A binder for this site on a tetratricopeptide repeat protein from Cytophagales had to meet a chemically mixed surface. The target's helices displayed aromatic rings and aliphatic side chains alongside histidines and charged groups. Covering nonpolar atoms is generally favorable, whereas stripping water from polar ones carries a cost unless they find new partners. The problem was to balance the two.

The target sequence was: MSMKHLDRVKELLNYIEKEPENPFNLYALALEYQYQDKEKASFYFNKLLTEHKDYLATYYHAALFFANEEKLQKADKIFSDGIELAKAQNNLHAKKELENAYLNFQFEND

The starting design, a helical minibinder of 65 residues, was: SEEIEELKGEFTPEQLEKLSEKLPEAIAHMESVADAFGYTPEQRALFILIQTFSFIIYMKKKLDQ

This is the structural model for those sequences.
């Protein structure tokens, strides 16, 4: 973990303290941790999925993260939930991105 | 950004050429994803930076094999 990664994490934690209900800040932390501290990434993705269910971007990246962690049933549910949320939000671009990622996930995992 | 340039310093010149071939396509995909999720300009910049770091680290591991 580089000193510059630690600086970014500290800055993001400060933003969360100032705006604790802003899901982008939690999401940015999850992305920062996803390859360096998988337990912390999992914590922030799960927090988003339970406390910020309408934050659509979570579903794309959390599904890919949990698929990479071999939690295939969880990844499948997150993909399908995200597609339904994108549909409910009338966000056709996000729905397409989620569907493409979900198809690839299904192909790779039969 | 300075952090990305420091990371590139770990690449040989041949590896940098390969990275320069792949990086623009990866960034275009990151931008398409960012467009899908309606980030503010500041959020978009942070998302692209984080994802670019991840891609460069991935490329280094792949090229070292």
């Amino acid at each position: 973990m580089s000193m510059k990664h630690l600086d970014r994490v500290k800055e993001l934690l400060n933003y969360i303290e100032k705006e604790p209900e802003n899901p982008f800040n939690l999401y940015a932390l999850a992305l920062e941790y996803q390859y360096q501290d998988k337990e912390k990434a999992s914590f922030y993705f799960n927090k988003l999925l339970t406390e910020h269910k309408d934050y659509l971007a979570t579903y794309y990246h959390a599904a890919l993260f949990f698929a990479n962690e071999e939690k295939l049933q969880k990844a499948d549910k997150i993909f399908s939930d995200g597609i339904e949320l994108a549909k409910a939000q009338n966000n056709l671009h996000a729905k397409k991105e989620l569907e493409n990622a979900y198809l690839n996930f299904q192909f790779e995992n039969d | 950004s300075e952090e990305i340039e420091e990371l590139k310093g770990e690449f040989t010149p041949e590896q940098l050429e390969k990275l320069s071939e792949k990086l623009p396509e990866a960034i275009a995909h990151m931008e398409s994803v960012a467009d899908a999720f309606g980030y503010t300009p500041e959020q978009r910049a942070l998302f692209i930076l984080i994802q670019t770091f991840s891609f460069i680290i991935y490329m280094k591991k792949k090229l070292d094999q």

Every structure and outcome described here came from computational prediction, and none was measured. Each step made one or more substitutions in the template, meaning the best design up to that point, and was judged against it.

The first step was E6W, in the binder's first helix, where Glu6 lay against the target's Lys4 and formed a salt bridge with it. The substitution was predicted to be harmless, but offered no gain and was not kept. Trp6 found no lasting partner. The binder's Glu3 moved its salt bridge from the target's Arg8 to Lys4, and the binder's Leu49 met Arg8, a rearrangement that may have covered the loss.

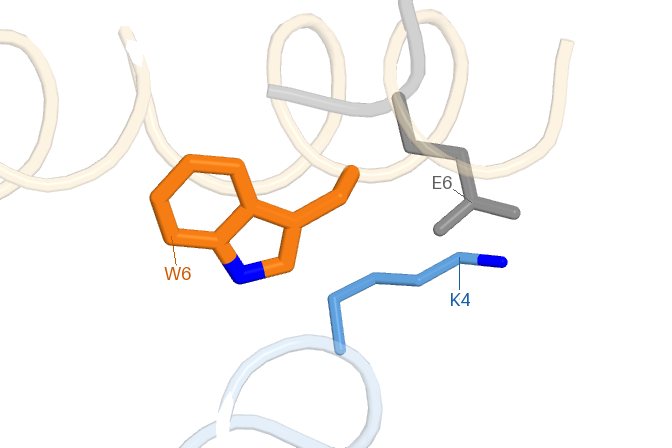
E6W beside the target's Lys4, with the old side chain in gray, the new one in orange and the target's residues in blue. The close-ups each come from a single predicted structure, whose polar contacts are dashed; the discussion ignores those that don't recur across predictions.

In the second helix, F37Q replaced a ring that rested against the target's Leu56, Ala57, Tyr60 and Ala94. Predicted affinity fell, and Phe37 stayed. The variant could not be placed on the target with confidence, so its contacts were unknown. A polar amide was probably a poor match for the largely nonpolar patch that the ring had covered.

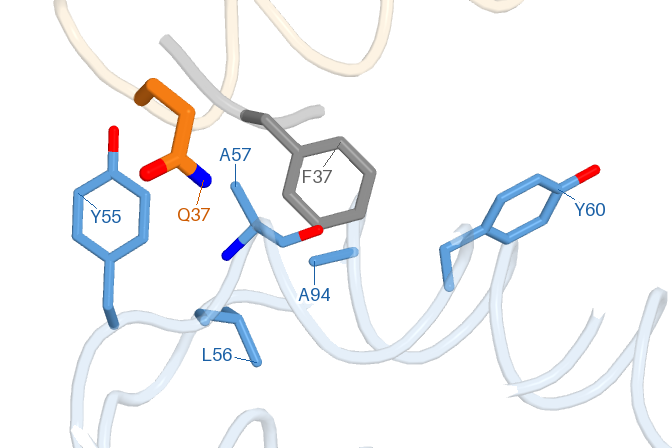
F37Q among the target's Leu56, Ala57, Tyr60 and Ala94.

Y39F removed the hydroxyl from a tyrosine in the loop between the binder's second and third helices. Tyr39 had contacted the target's Phe24, Tyr27 and Ala57, and was hydrogen-bonded to Tyr27. The predicted effect was strongly positive, and the variant became the template. Phe39 kept the same neighbors without the hydrogen bond, while the binder's Gln51 gained one to the target's His61. The hydroxyl may have cost more to dehydrate than its bond repaid, or its removal may have let the binder settle more comfortably.

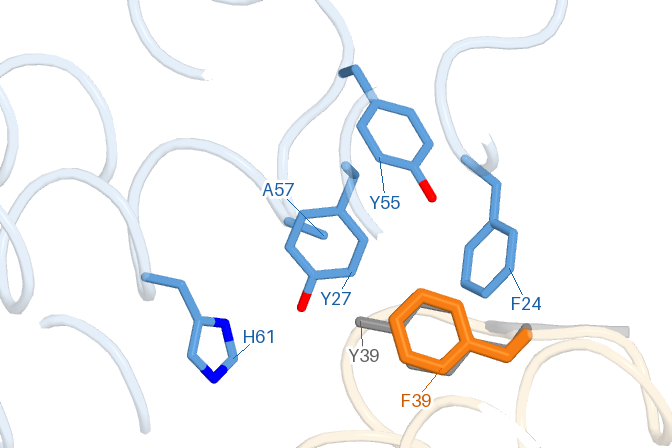
Y39F with the target's Phe24, Tyr27, Ala57 and His61.

I50V shortened a side chain in the third helix that nestled against the target's Ala28, Leu31 and Glu32. This was predicted to impair binding, and isoleucine was retained. Val50 still reached Leu31 and Glu32, but no longer Ala28. Since both residues are nonpolar and branched at the beta carbon, the likely cause was the small gap left by the missing carbon.

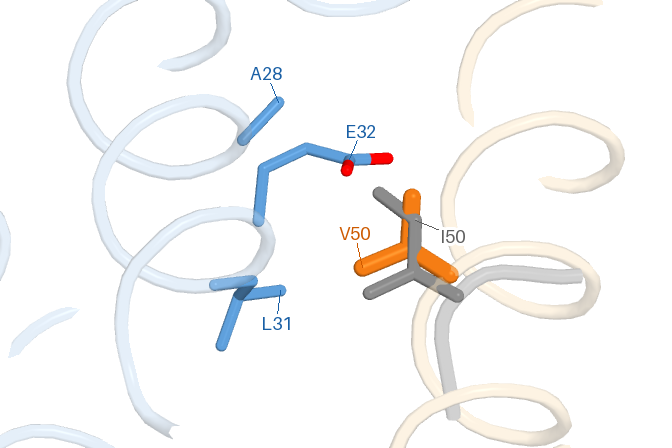
I50V facing the target's Ala28, Leu31 and Glu32.

Earlier in the same helix, Gln43 leaned on the target's Phe24, and Q43E exchanged its amide for a carboxylate. Predicted affinity was essentially unchanged, so the template stood. Glu43 lay against Phe24 as well, which suggested that the shape common to the two side chains mattered more than their charge.

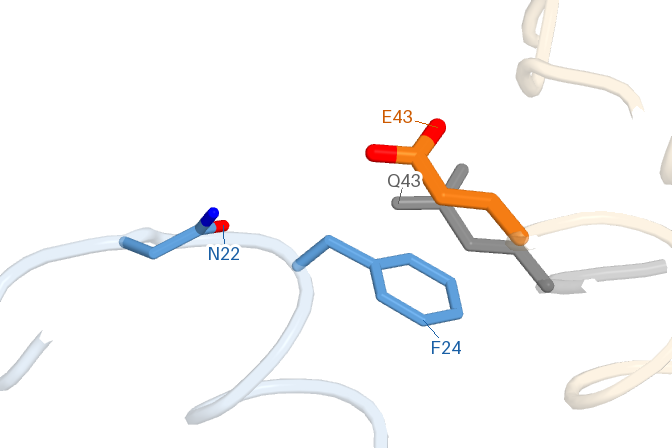
Q43E near the target's Asn22 and Phe24.

Q51S put a shorter polar residue in place of the third-helix glutamine that was hydrogen-bonded to the target's His61. The predicted effect was neutral, and Gln51 remained. Ser51 lost the bond and merely brushed the target's Leu31. The bond thus appeared to be worth little, perhaps because water could replace it, and was unlikely to explain the earlier benefit of Y39F.

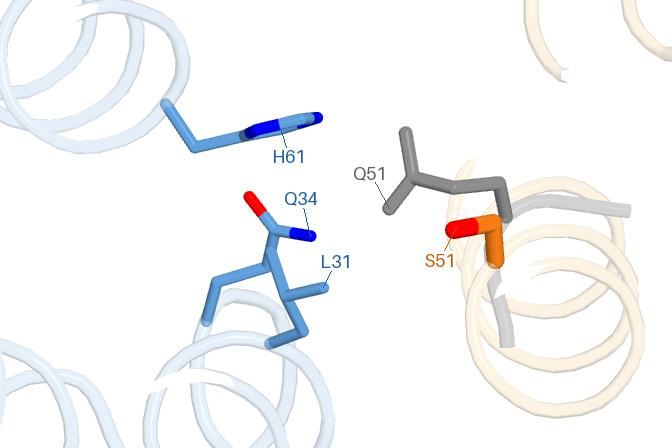
Q51S with the target's Leu31, Gln34 and His61.

The next step, Q43V, returned to the glutamine lying on the target's Phe24. It was predicted to be very harmful and was discarded. No reliable bound arrangement emerged, leaving no contacts to interpret. Given that glutamate had been tolerated, valine may have been too short to cover the ring, or its beta branching may have disturbed this part of the helix.

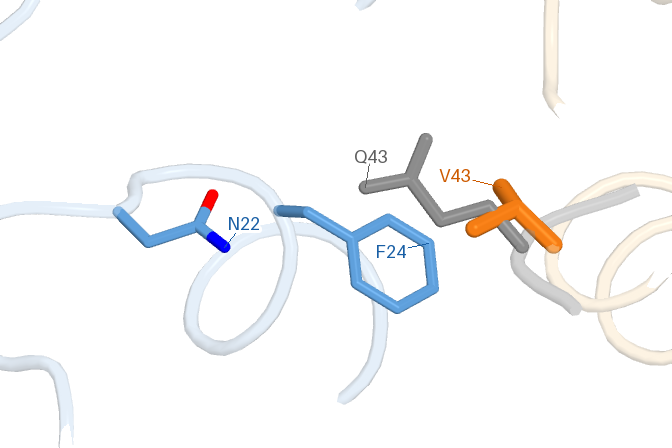
Q43V near the target's Asn22 and Phe24.

F39V exchanged the binder's loop phenylalanine, seated against the target's Phe24, Tyr27 and Ala57, for a small aliphatic residue. Predicted affinity fell sharply, and the template kept its ring. Val39 made no persistent contact with the target, and a new contact between the binder's Phe37 and the target's Leu98 did not compensate. Nonpolar character alone seemed insufficient here without the reach and broad face of a ring.

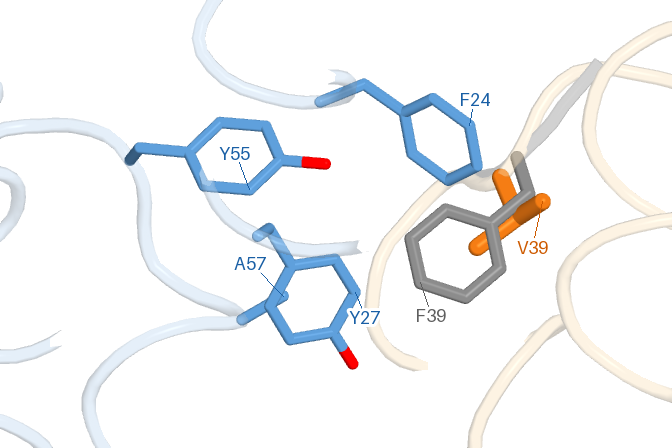
F39V among the target's Phe24, Tyr27, Tyr55 and Ala57.

E2L and L46I were made together. Glu2, in the first helix, formed a salt bridge with the target's Lys4, while Leu46, in the third, only grazed the target's Leu12, Phe24 and Ala28 in this template. The pair was predicted to be harmless but no improvement, and was not adopted. Leu2 had no stable contact, whereas Ile46 pressed against the target's Tyr15 and Phe24. A loss and a gain may have cancelled, or neither may have mattered much.

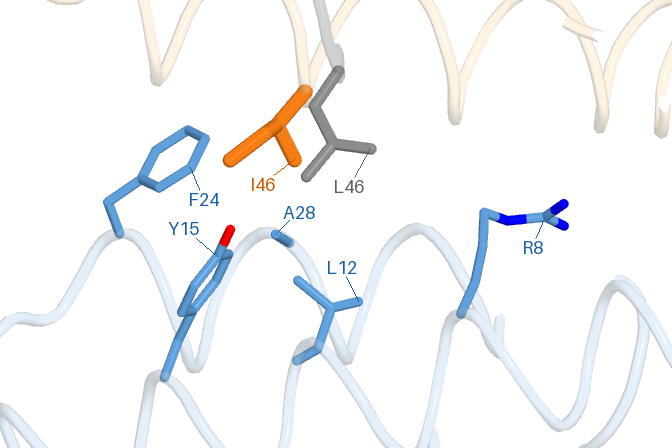
L46I with the target's Leu12, Tyr15, Phe24 and Ala28.

L46M then altered only that leucine, with its light touch on the target's Leu12, Phe24 and Ala28. Predicted affinity held level, and leucine stayed. The longer, more flexible Met46 made closer contact with Leu12 and Phe24 and also reached the target's Tyr15. The cost of ordering a mobile side chain may have offset the added packing.

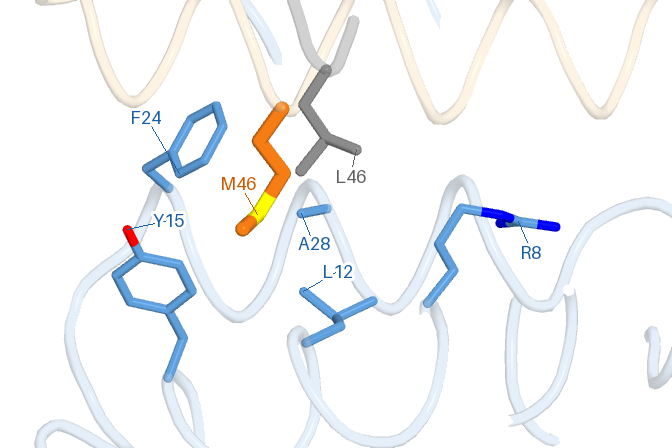
L46M with the target's Leu12, Tyr15, Phe24 and Ala28.

The same L46M substitution, at that loosely engaged leucine, was next combined with P13E, which replaced a second-helix proline that had no regular contact with the target. The predicted effect was negligible, and neither was carried forward. Glu13 likewise stayed clear of the target, Met46 lay on the target's Leu12 and Phe24, and the binder's Glu2 lost its salt bridge to Lys4. That ion pair apparently contributed little.

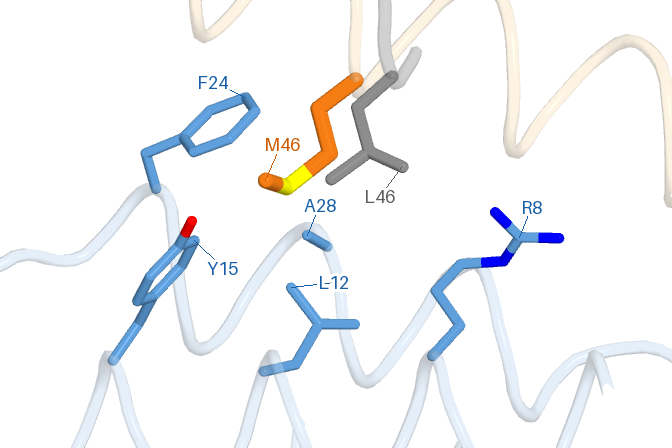
L46M, from the step that included P13E, near the target's Leu12, Tyr15 and Phe24.

F37Y added a hydroxyl to the second-helix ring surrounded by the target's Leu56, Ala57, Tyr60 and Ala94. The substitution was predicted to impair binding severely and was rejected. Tyr37 lost contact with Tyr60 while keeping the others, and the hydrogen bond from the binder's Gln51 to the target's His61 disappeared, although the binder's Glu6 gained contact with Lys4. As with glutamine, a polar group seemed unwelcome here, and one fixed to a rigid ring may also have crowded the site.

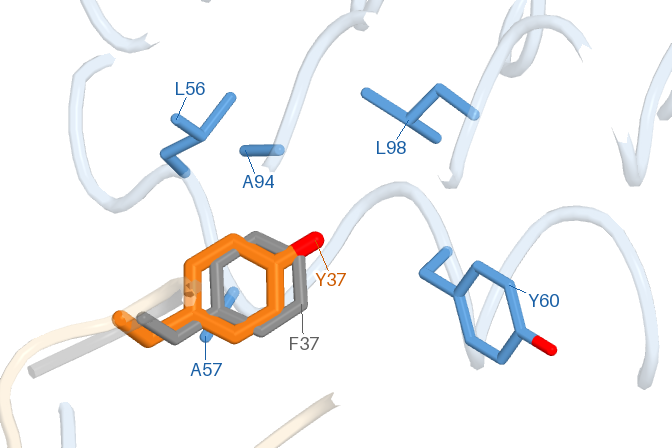
F37Y among the target's Leu56, Ala57, Tyr60, Ala94 and Leu98.

In the first helix, E3D shortened a glutamate that touched the target's Lys4 and formed a salt bridge with its Arg8. Predicted affinity scarcely moved, and Glu3 was left in place. Asp3 preserved both interactions, presumably because the target's long basic side chains could adjust to a shorter acid.

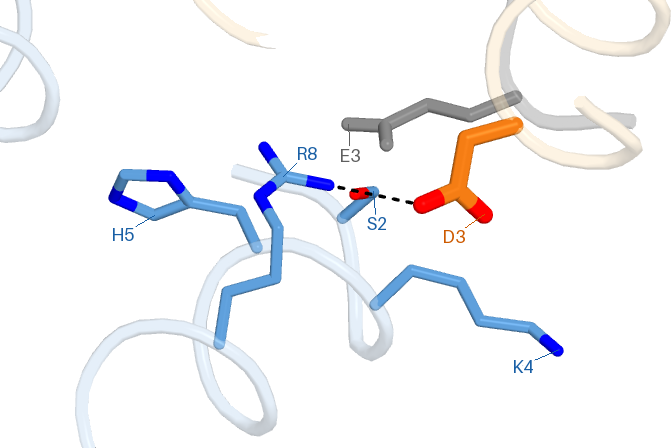
E3D beside the target's Ser2, Lys4, His5 and Arg8.

F53I and Y58R came together in the third helix. Phe53, which had rested on the target's Arg8 in the starting design, now just skimmed its Gln36, and Tyr58 had no consistent partner. The combination was predicted to be helpful, and both substitutions entered the template. Ile53 made only glancing contact with Arg8, while Arg58 lay against the target's Tyr35. Arginine often pairs well with an aromatic face, which offered a plausible explanation, but neither substitution was tested alone and the credit could not be assigned.

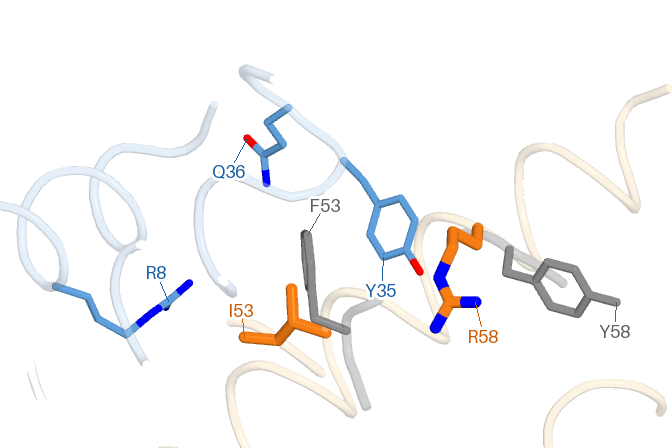
F53I and Y58R with the target's Arg8, Tyr35 and Gln36.

I50R introduced a long, positively charged side chain where isoleucine met the target's Ala28, Leu31 and Glu32. The predicted effect was strongly negative, so Ile50 remained. Arg50 touched Glu32 but left Ala28 and Leu31, and came up against the target's Arg8, another positive charge. Elsewhere, the binder's Glu2, Glu3 and Gln51 lost polar links to the target's Lys4, Ser2 and His61, respectively, while its His29 gained a hydrogen bond to the target's Tyr60. Lost nonpolar packing and charge repulsion probably both contributed.

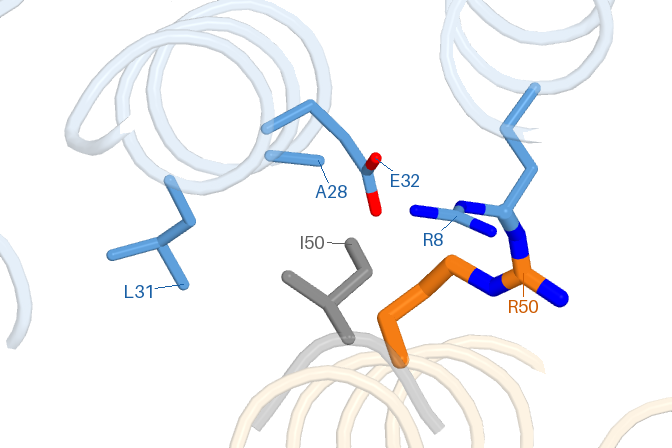
I50R with the target's Arg8, Ala28, Leu31 and Glu32.

Another step paired A36Y with I50K. Ala36, in the second helix, sat against the target's His93 and Ala94 and made a backbone hydrogen bond to its Asn91, while Ile50 covered the target's Ala28, Leu31 and Glu32. Predicted affinity fell steeply, and both were dropped. The modelled complex was too uncertain to reveal new contacts. Tyrosine may have been too bulky for alanine's place, and lysine may have shared the difficulties of arginine, but their effects could not be separated.

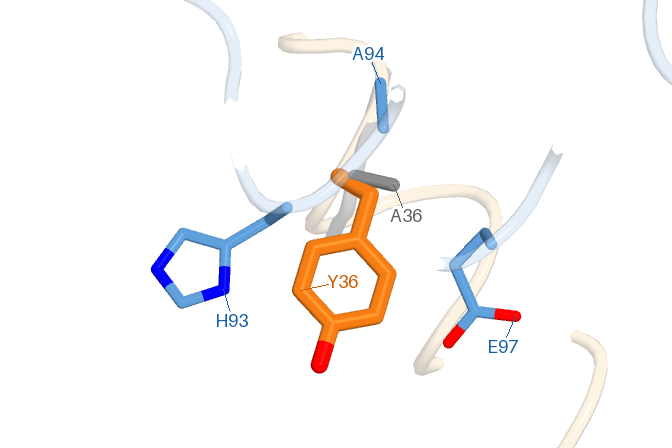
A36Y, from the step that included I50K, near the target's His93, Ala94 and Glu97.

V33L lengthened a second-helix side chain that touched the target's Tyr60. It was predicted to improve binding and was incorporated into the template. Leu33 retained Tyr60 and extended to the target's Glu97. The extra reach probably filled space between the two proteins, and leucine's greater preference for helices may also have helped.

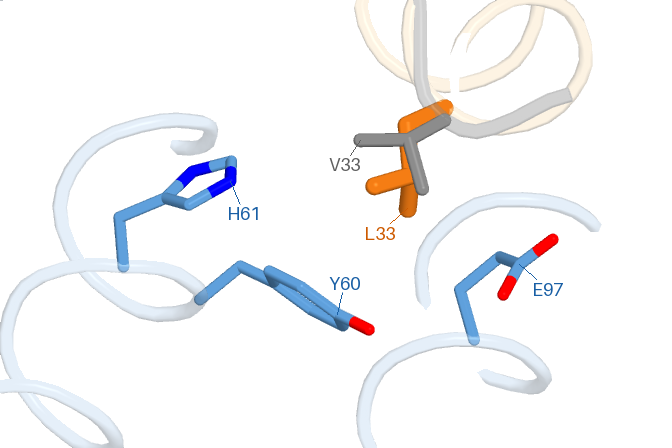
V33L with the target's Tyr60, His61 and Glu97.

This variant was the best overall. It carried V33L, Y39F, F53I and Y58R, was predicted to bind far better than the starting design, and had a confidently modelled interface.

Its sequence was: SEEIEELKGEFTPEQLEKLSEKLPEAIAHMESLADAFGFTPEQRALFILIQTISFIIRMKKKLDQ

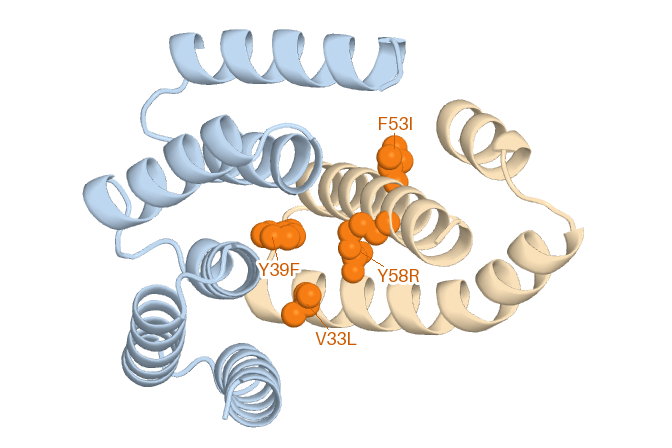
The whole final complex, with the target in pale blue, the binder in pale orange and the side chains that differ from the start as orange spheres.

Taken together, the predictions favored a closely fitted nonpolar center built on binder positions 37, 39 and 50. Phenylalanine was preferred at 37, against the target's Leu56, Ala57, Tyr60 and Ala94, and again at 39, against its Phe24, Tyr27 and Ala57. Isoleucine suited position 50, where it reached Ala28 as well as Leu31. Around this center, the predictions favored leucine over valine at 33, glutamine or glutamate at 43, and isoleucine at 53 together with arginine at 58. The binder's Phe47, against the target's Tyr27, Leu31 and His61, and its Ser32, hydrogen-bonded to His93 and Glu97, also belonged to the interface but were never varied.

The predictions were largely indifferent to the substitutions tried at binder positions 2, 3, 6, 13, 46 and 51, even when a salt bridge or hydrogen bond was lost. They argued against a hydroxyl on the ring at 37 or 39, an amide at 37, valine at 39, 43 or 50, and positive charge at 50. Bulk at 36 was also suspect, although it was tried only alongside another substitution.